Target, NAD(P)H-dependent oxidoreductase subunit E from Archaea: MSLPEEENRFLDTVLEKASRLDSPILFILHQLQERYGMIKPEHADHVSARLGIPLVRLHAAAEFYEHFTLERRGRYIIRLCRGIVCHGKGSLPILEALKERLGIEDGETTEDGMVTLETASCIGQCDGAPAMMINDVVYRDLTVEGAIAIIDDILKEGGA

Starting minibinder: SPGSLSPLERAAYEMMAEDMKKIIRSLERMIQETDDDEEREDLEEIQEMFKEEHEDTLEFIKNN

Structure prediction before any mutation:
Amino acid sequence: MSLPEEENRFLDTVLEKASRLDSPILFILHQLQERYGMIKPEHADHVSARLGIPLVRLHAAAEFYEHFTLERRGRYIIRLCRGIVCHGKGSLPILEALKERLGIEDGETTEDGMVTLETASCIGQCDGAPAMMINDVVYRDLTVEGAIAIIDDILKEGGA
Amino acid sequence: SPGSLSPLERAAYEMMAEDMKKIIRSLERMIQETDDDEEREDLEEIQEMFKEEHEDTLEFIKNN
């Protein structure tokens, strides 16, 4: 599968620089994220093939380092805590309500591209569990009704 | 909040910070070795981006 000429030229430049580095994976991911806003699957495949870097290694680095996005994510990124403390305080009913309200599963983005739903084992807000983040904003001591109200407000403002 | 990052998460961010340091050092070598002024300016811009990202990552680790 061929890439657009502009993308091929950019990747050639990035890979040439990366070949001269001690830590090429992070450099490559950073450059792709900066240029395209995400790590596109076709770019990851191209890099894996060209440099002999296992695709799983590229994906693992991209998935864990929160700066990188393997796919285009929504304008609002919801990160709901599913750690053991949050689970004991009722995060699962909140997750199920969000999935139903948004019409998506964990890890998916709404059809209009506006909202991405994620869970994490810890978002650093265990003392305010159940908690979630939407982009950089933290919401603590959530109830099902409270979480839905927050989402409704975001969808109203984003959909205007 | 105490211990915002799990030990595993913390170790991963610390590894990424260390990799950024390696990239910054490698870019410094490339900057010193190149005879092309346009390439040098490009590499310097990229290195500055990684220096800023490295500082941001260290601050994130410190605060979480």
């Amino acid at each position: 599968m061929s890439l657009p000429e502009e993308e091929n030229r950019f990747l050639d430049t990035v890979l040439e620089k990366a070949s001269r580095l001690d830590s090429p994976i992070l450099f490559i991911l950073h450059q792709l994220q900066e240029r395209y806003g995400m790590i596109k699957p076709e770019h990851a495949d191209h890099v894996s093939a060209r440099l002999g870097i296992p695709l799983v290694r590229l994906h693992a680095a991209a998935e864990f380092y929160e700066h990188f996005t393997l796919e285009r994510r929504g304008r609002y990124i919801i990160r709901l805590c599913r750690g053991i403390v949050c689970h004991g305080k009722g995060s699962l009913p909140i997750l199920e309500a969000l999935k139903e309200r948004l019409g998506i599963e964990d890890g998916e983005t709404t059809e209009d591209g506006m909202v991405t739903l994620e869970t994490a084992s810890c978002i650093g807000q265990c003392d305010g569990a159940p908690a979630m983040m939407i982009n950089d904003v933290v919401y603590r001591d959530l109830t099902v009704e409270g979480a839905i109200a927050i989402i409704d407000d975001i969808l109203k403002e984003g959909g205007a | 909040s105490p211990g915002s990052l799990s030990p595993l998460e913390r170790a991963a961010y610390e590894m990424m910070a260390e990799d950024m340091k390696k990239i910054i050092r490698s870019l410094e070598r490339m900057i010193q070795e190149t005879d092309d002024d346009e390439e040098r300016e490009d590499l310097e811009e990229i290195q500055e981006m990684f220096k800023e990202e490295h500082e941001d990552t260290l601050e994130f680790i410190k605060n979480n």

All structures and binding outcomes described here were computed, not measured.

## Variant 1

The binder mutations E9->F/L27->W/F50->N were predicted to weaken binding, and the starting design remained the template, the best design so far. The variant could not be placed reliably on the target. E9 had only grazed target F64 and L27 had no steady contact, but F50, in the second helix, had rested against target F27 and H30. Replacing that ring with a small polar amide was a plausible cause, though not an isolated one.

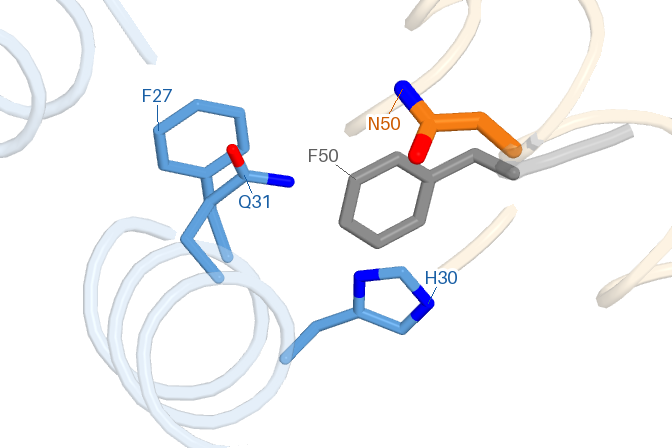
F50->N on the template's pose near target F27, H30 and Q31, with the old side chain gray, the new one orange and target residues blue. Each close-up shows one of several predicted models, with close polar atoms joined by dashes; the description keeps to bonds found in a majority of the models.

## Variant 2

L8->F/Y13->F, both in the first helix, was predicted to strengthen binding and became the template. Y13 had skimmed target Y65 and E66, whereas F13 lay against target F68 in a shifted pose. Binder E53 also gained a salt bridge to target R72. F8 made no lasting contact, so the aromatic pairing and the salt bridge were the likelier sources of the gain.

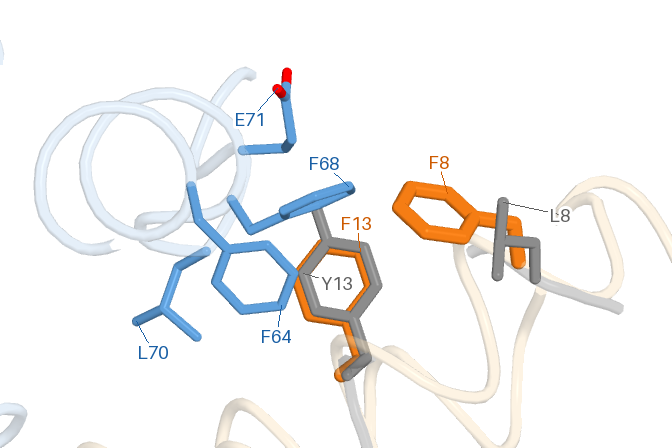
Y13->F and L8->F near target F64, F68, L70 and E71, with the old binder laid onto the new pose.

## Variant 3

A large predicted weakening of binding followed F8->L/S26->R, which was discarded. No dependable pose emerged. F8 had been clear of the target, while S26 had touched L21 in a target loop. A long, positive arginine may have been poorly suited to a spot near target K17 and R20.

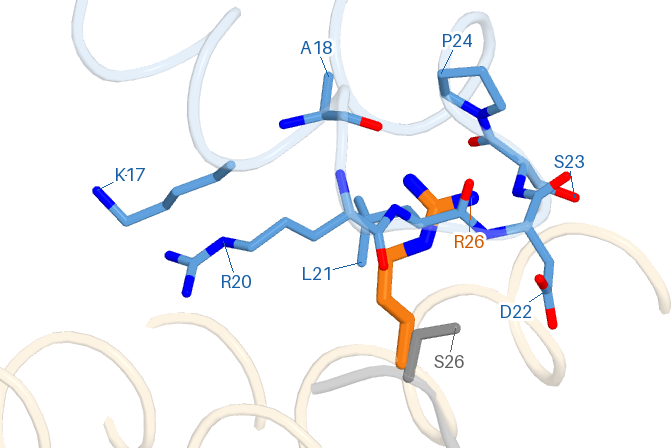
S26->R on the template's pose, beside target K17, A18, R20, L21, D22, S23 and P24.

## Variant 4

F8->G/E53->V was predicted to weaken binding sharply and was dropped. The model found no convincing placement. Valine removed the salt bridge between binder E53 and target R72 and offered no polar group in its place. Glycine and valine also tend to destabilize helices, so either mutation could have contributed.

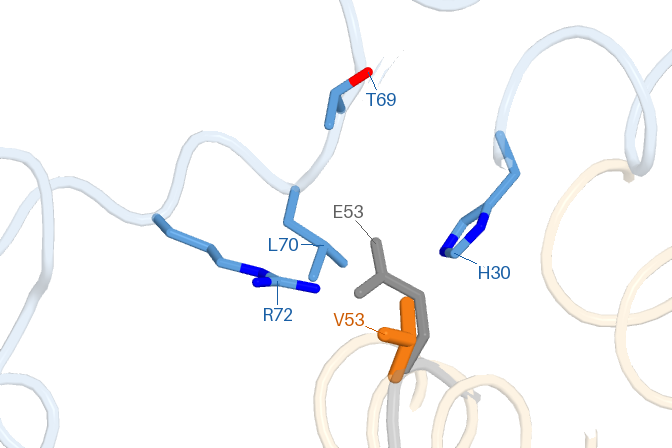
E53->V on the template's pose, with target H30, T69, L70 and R72.

## Variant 5

With F8->P/I46->L/F60->V, binding was predicted to weaken greatly, and the template stood. The complex became uncertain. In the template, I46 had leaned on target K17 and F60 on target E71. Leucine changed the shape of the former and valine shortened the latter, while proline may have distorted the first helix.

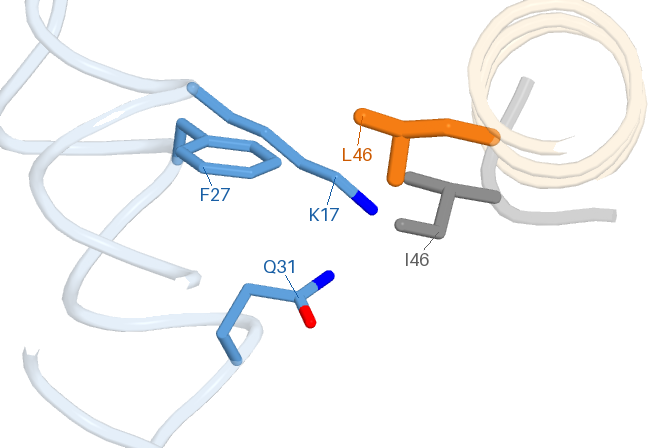
I46->L with target K17, F27 and Q31.

## Variant 6

D19->Q/E39->I was rejected, as it was predicted to weaken binding severely. The binder had no well-defined position. D19 had hydrogen-bonded to target S23 and touched target L26, and E39 had formed a salt bridge with target R20. Isoleucine could not replace that charge pair, and glutamine may have been too long for position 19.

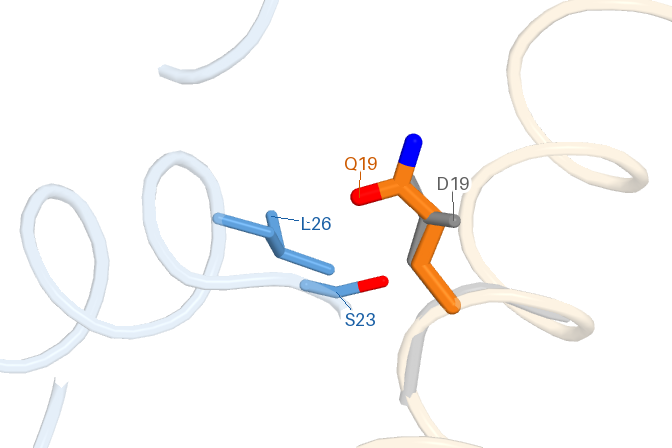
D19->Q on the template's pose, near target S23 and L26.

## Variant 7

I46->L/E53->D was also predicted to weaken binding greatly and was not kept. Although both mutations were conservative, the pose was unreliable. Leucine may have fitted target K17 less well than isoleucine. Aspartate retained the charge that had paired with target R72, but has a shorter reach and is less comfortable in a helix.

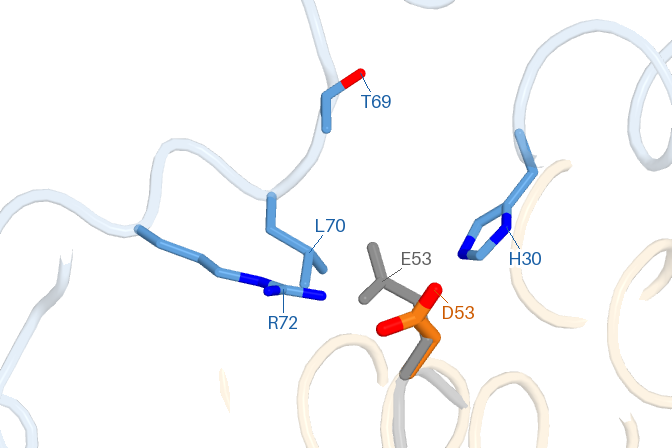
E53->D on the template's pose, with target H30, T69, L70 and R72.

## Variant 8

Predicted binding weakened steeply with F8->Y/F13->Y/F50->H, leaving the template unchanged. No trustworthy complex was obtained. F13 had met target F68, and F50 had covered target F27 and H30. Because the starting design already had tyrosine at 13 and position 8 made no steady contact, the smaller, more polar ring at 50 was the leading suspect.

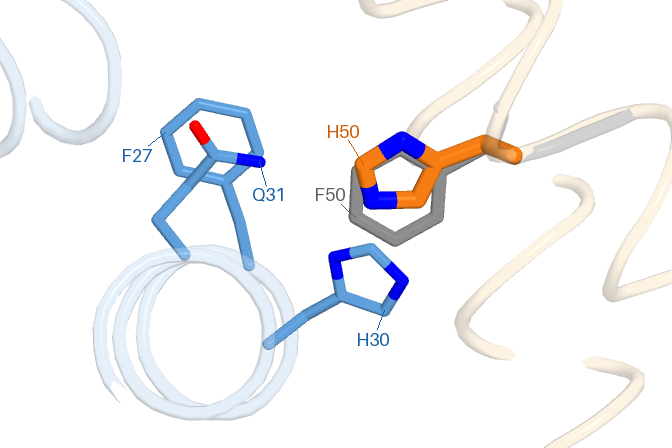
F50->H on the template's pose, beside target F27, H30 and Q31.

## Variant 9

M49->Q/D56->S, both in the second helix, was predicted to strengthen binding and was carried forward. M49 had rested on target E34, whereas Q49 lay against target H30 and hydrogen-bonded to target Q31. D56 had lacked a steady partner, but S56 hydrogen-bonded to target R72. Binder I46 also picked up contact with target Q31. Neutral polar side chains appeared to suit this polar edge of the site, though their contributions could not be separated.

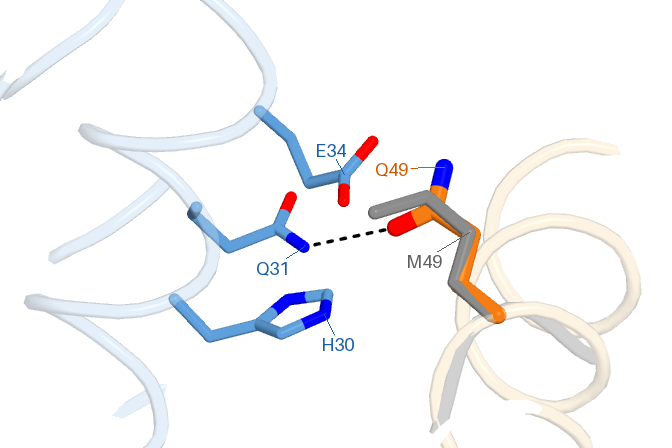
M49->Q near target H30, Q31 and E34, with the old binder laid onto the new pose.

## Variant 10

F13->Y/S26->Q/E53->S became the next template, since it was predicted to strengthen binding. Y13 kept the contact with target F68 and added target F64. Like serine, Q26 touched target L21, but it also reached target D22 and hydrogen-bonded to both its side chain and backbone. S53 traded salt bridges with target R72 and R73 for a hydrogen bond to target H30, so an acid was not essential there.

Elsewhere, binder Q49 gained contact with target E34, binder M30 lost contact with target K17, and binder E39 no longer sat close to the like-charged target E16. The new hydrogen bonds and reduced repulsion may together have outweighed the losses.

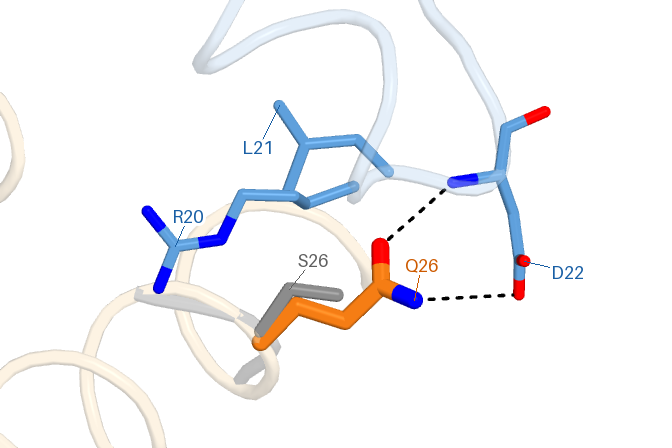
S26->Q near target R20, L21 and D22, with the old binder laid onto the new pose.

## Variant 11

Y13->R/Q26->H was predicted to weaken binding considerably and was set aside. R13 formed a salt bridge with target E66 but gave up the aromatic contacts with target F64 and F68. H26 still touched target L21 and bonded to the backbone of target R20, but lost the hydrogen bonds to D22.

The pose shifted. Binder M15 met target F64 and binder D19 moved from target S23 to Y65, while binder M16 and T57 both left target F68. The new contacts apparently could not make up for uncovering F68 and releasing D22.

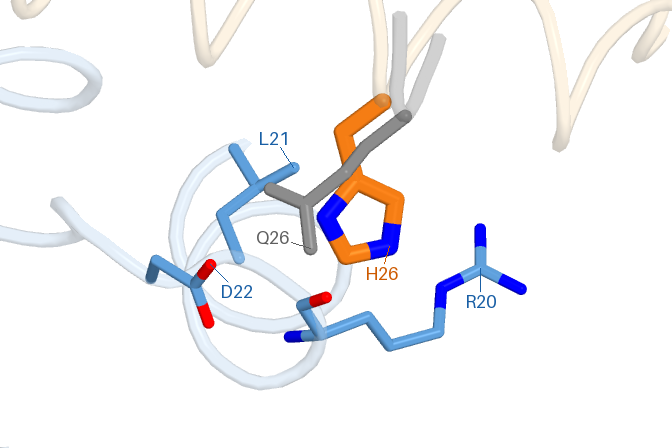
Q26->H with target R20, L21 and D22.

## Variant 12

For D19->E/D42->L, the prediction was a large weakening of binding, so the template was retained. The placement was uncertain. Leucine removed the salt bridge from binder D42 to target K17. Glutamate lengthened the side chain beside target S23, as glutamine had in variant 6, but both variants also lost a salt bridge, leaving the cause ambiguous.

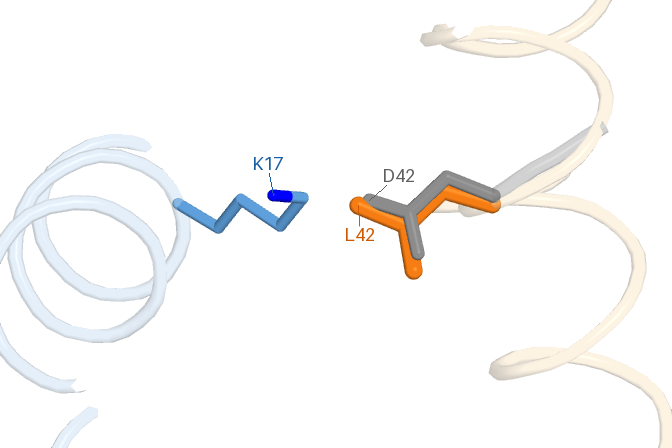
D42->L on the template's pose, next to target K17.

## Variant 13

I23->M/I46->V/F50->Y was predicted to weaken binding markedly and went no further. No credible pose was found. All three original residues had touched target F27, with I23 also meeting target S23 and L26, I46 meeting K17 and Q31, and F50 meeting H30. Added flexibility, a shorter side chain and an extra hydroxyl may together have spoiled a closely fitted hydrophobic cluster.

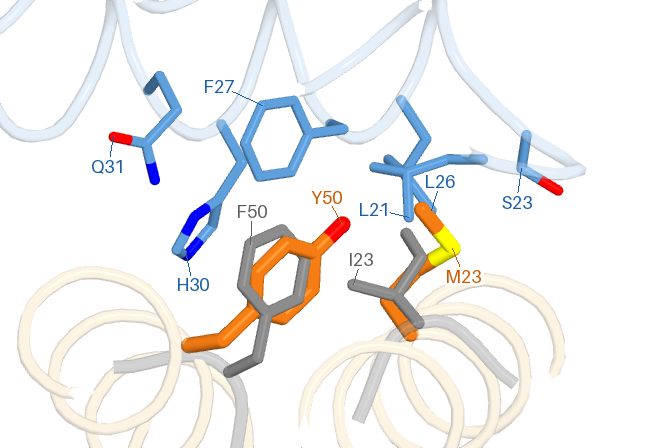
I23->M and F50->Y with target L21, S23, L26, F27, H30 and Q31.

## Variant 14

Binding was predicted to weaken substantially with F50->Q/F60->V, and the variant was discarded. Its position on the target was unresolved. F50 had lain against target F27 and H30, and F60 against target F68, E71 and R72. Losing both rings probably removed much of the second helix's nonpolar contact.

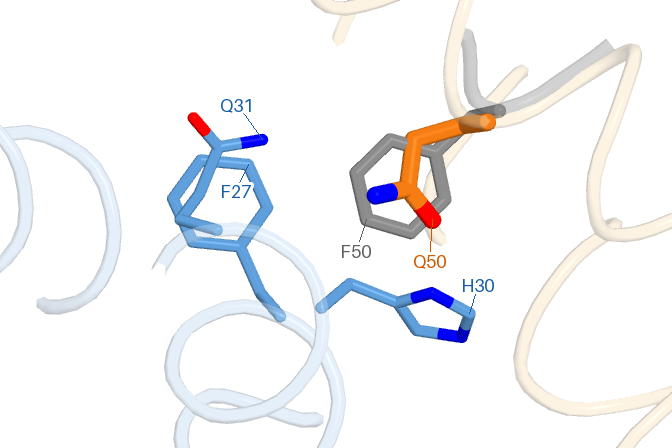
F50->Q with target F27, H30 and Q31.

## Variant 15

Y13->M/I46->F/F50->L was not adopted, being predicted to weaken binding greatly. The binder could not be placed with confidence. Methionine removed the ring facing target F64 and F68, while the other mutations moved aromatic bulk from position 50 to 46 around target F27. All the replacements were hydrophobic, which suggested that shape mattered as well.

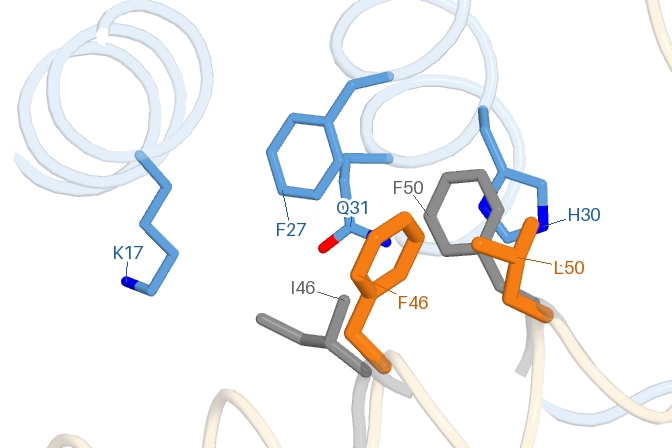
I46->F and F50->L on the template's pose, with target K17, F27, H30 and Q31.

## Variant 16

D19->T/S56->A was predicted to leave binding about the same, and the template was kept. T19 touched target L26 in place of S23. In this template S56 only brushed target R72, and A56 similarly brushed target E71. Both positions seemed to accept another small residue, unless opposing effects cancelled.

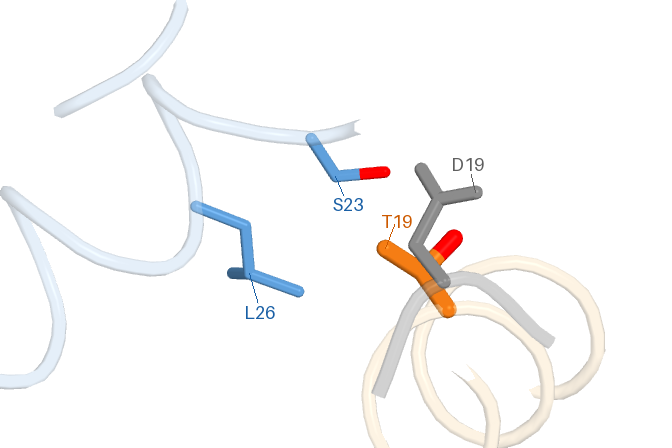
D19->T with target S23 and L26.

## Variant 17

M20->K/T57->W was predicted to weaken binding heavily and was rejected. Like methionine, K20 only skimmed target L26 and Y65, now also grazing H30. W57 kept the contact with target F68 and added T69, and binder A12 also reached F68. However, binder Y13 lost target F64, binder M16 lost target L26, and binder Q49 lost its hydrogen bond to target Q31. Binder E39 again approached target E16. The bulky tryptophan may have pushed the helices out of place, or lysine may have been unfavorable beside nonpolar residues.

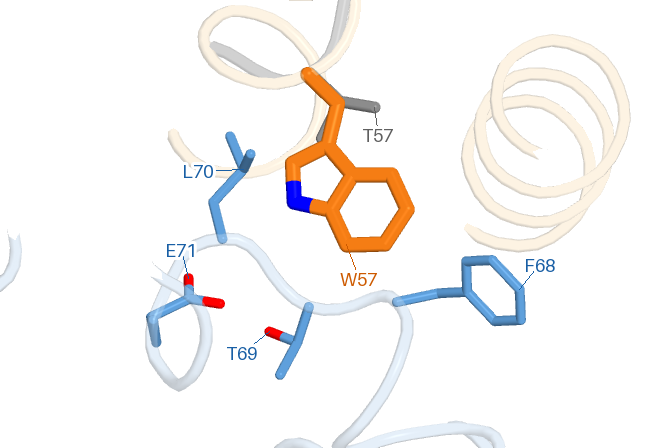
T57->W near target F68, T69, L70 and E71, with the old binder laid onto the new pose.

## Variant 18

F50->S/E52->W/F60->Y brought a large predicted weakening of binding and was dropped. The pose was again unreliable. E52 had made no steady contact, and tyrosine preserved the ring that had faced target F68, E71 and R72. Serine, by contrast, could hardly cover target F27 and H30, making it the likeliest cause.

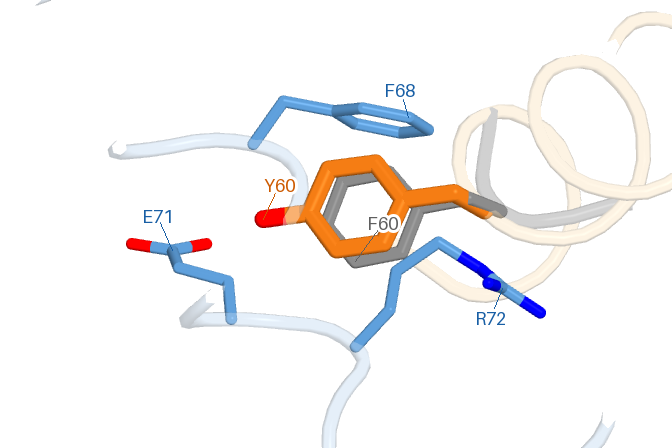
F60->Y on the template's pose, with target F68, E71 and R72.

## Final design

Variant 10 was the best overall, with a confidently modelled interface and binding predicted to be much stronger than at the start. It carried L8->F/S26->Q/M49->Q/E53->S/D56->S, position 13 having returned to tyrosine.

Final sequence: SPGSLSPFERAAYEMMAEDMKKIIRQLERMIQETDDDEEREDLEEIQEQFKESHESTLEFIKNN

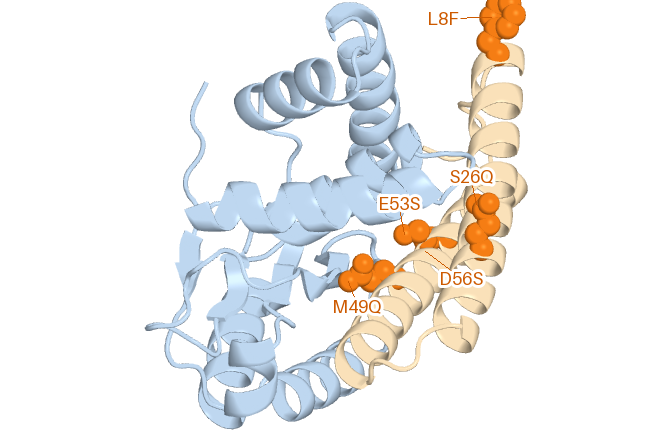
The final complex, with the target pale blue, the binder pale orange and side chains that differ from the start as orange spheres.

## What the predictions favored

No mutation was tested alone, so these preferences were inferred. The predictions favored a closely fitted hydrophobic center, with binder I23, I46 and F50 around target F27. Every variant that changed 46 or 50 was predicted to weaken binding, even with similar replacements. Target F64 and F68 were best covered by an aromatic residue at binder position 13, together with A12, M16, T57 and F60.

Around this center, the predictions favored acids at binder positions 39 and 42, facing target R20 and K17. Neutral hydrogen-bonding residues suited the other polar sites: binder Q26 for target D22, binder Q49 for target Q31, and binder S53 for target H30. Positions 19 and 56 tolerated small alternatives. Position 8 made no steady contact, and the value of its phenylalanine remained unexplained.

Changes to avoid, on this evidence, were positive residues at binder positions 13, 20 or 26, longer side chains at 19, tryptophan at 57, replacing F60, and exchanging the acids at 39 and 42 for hydrophobic residues.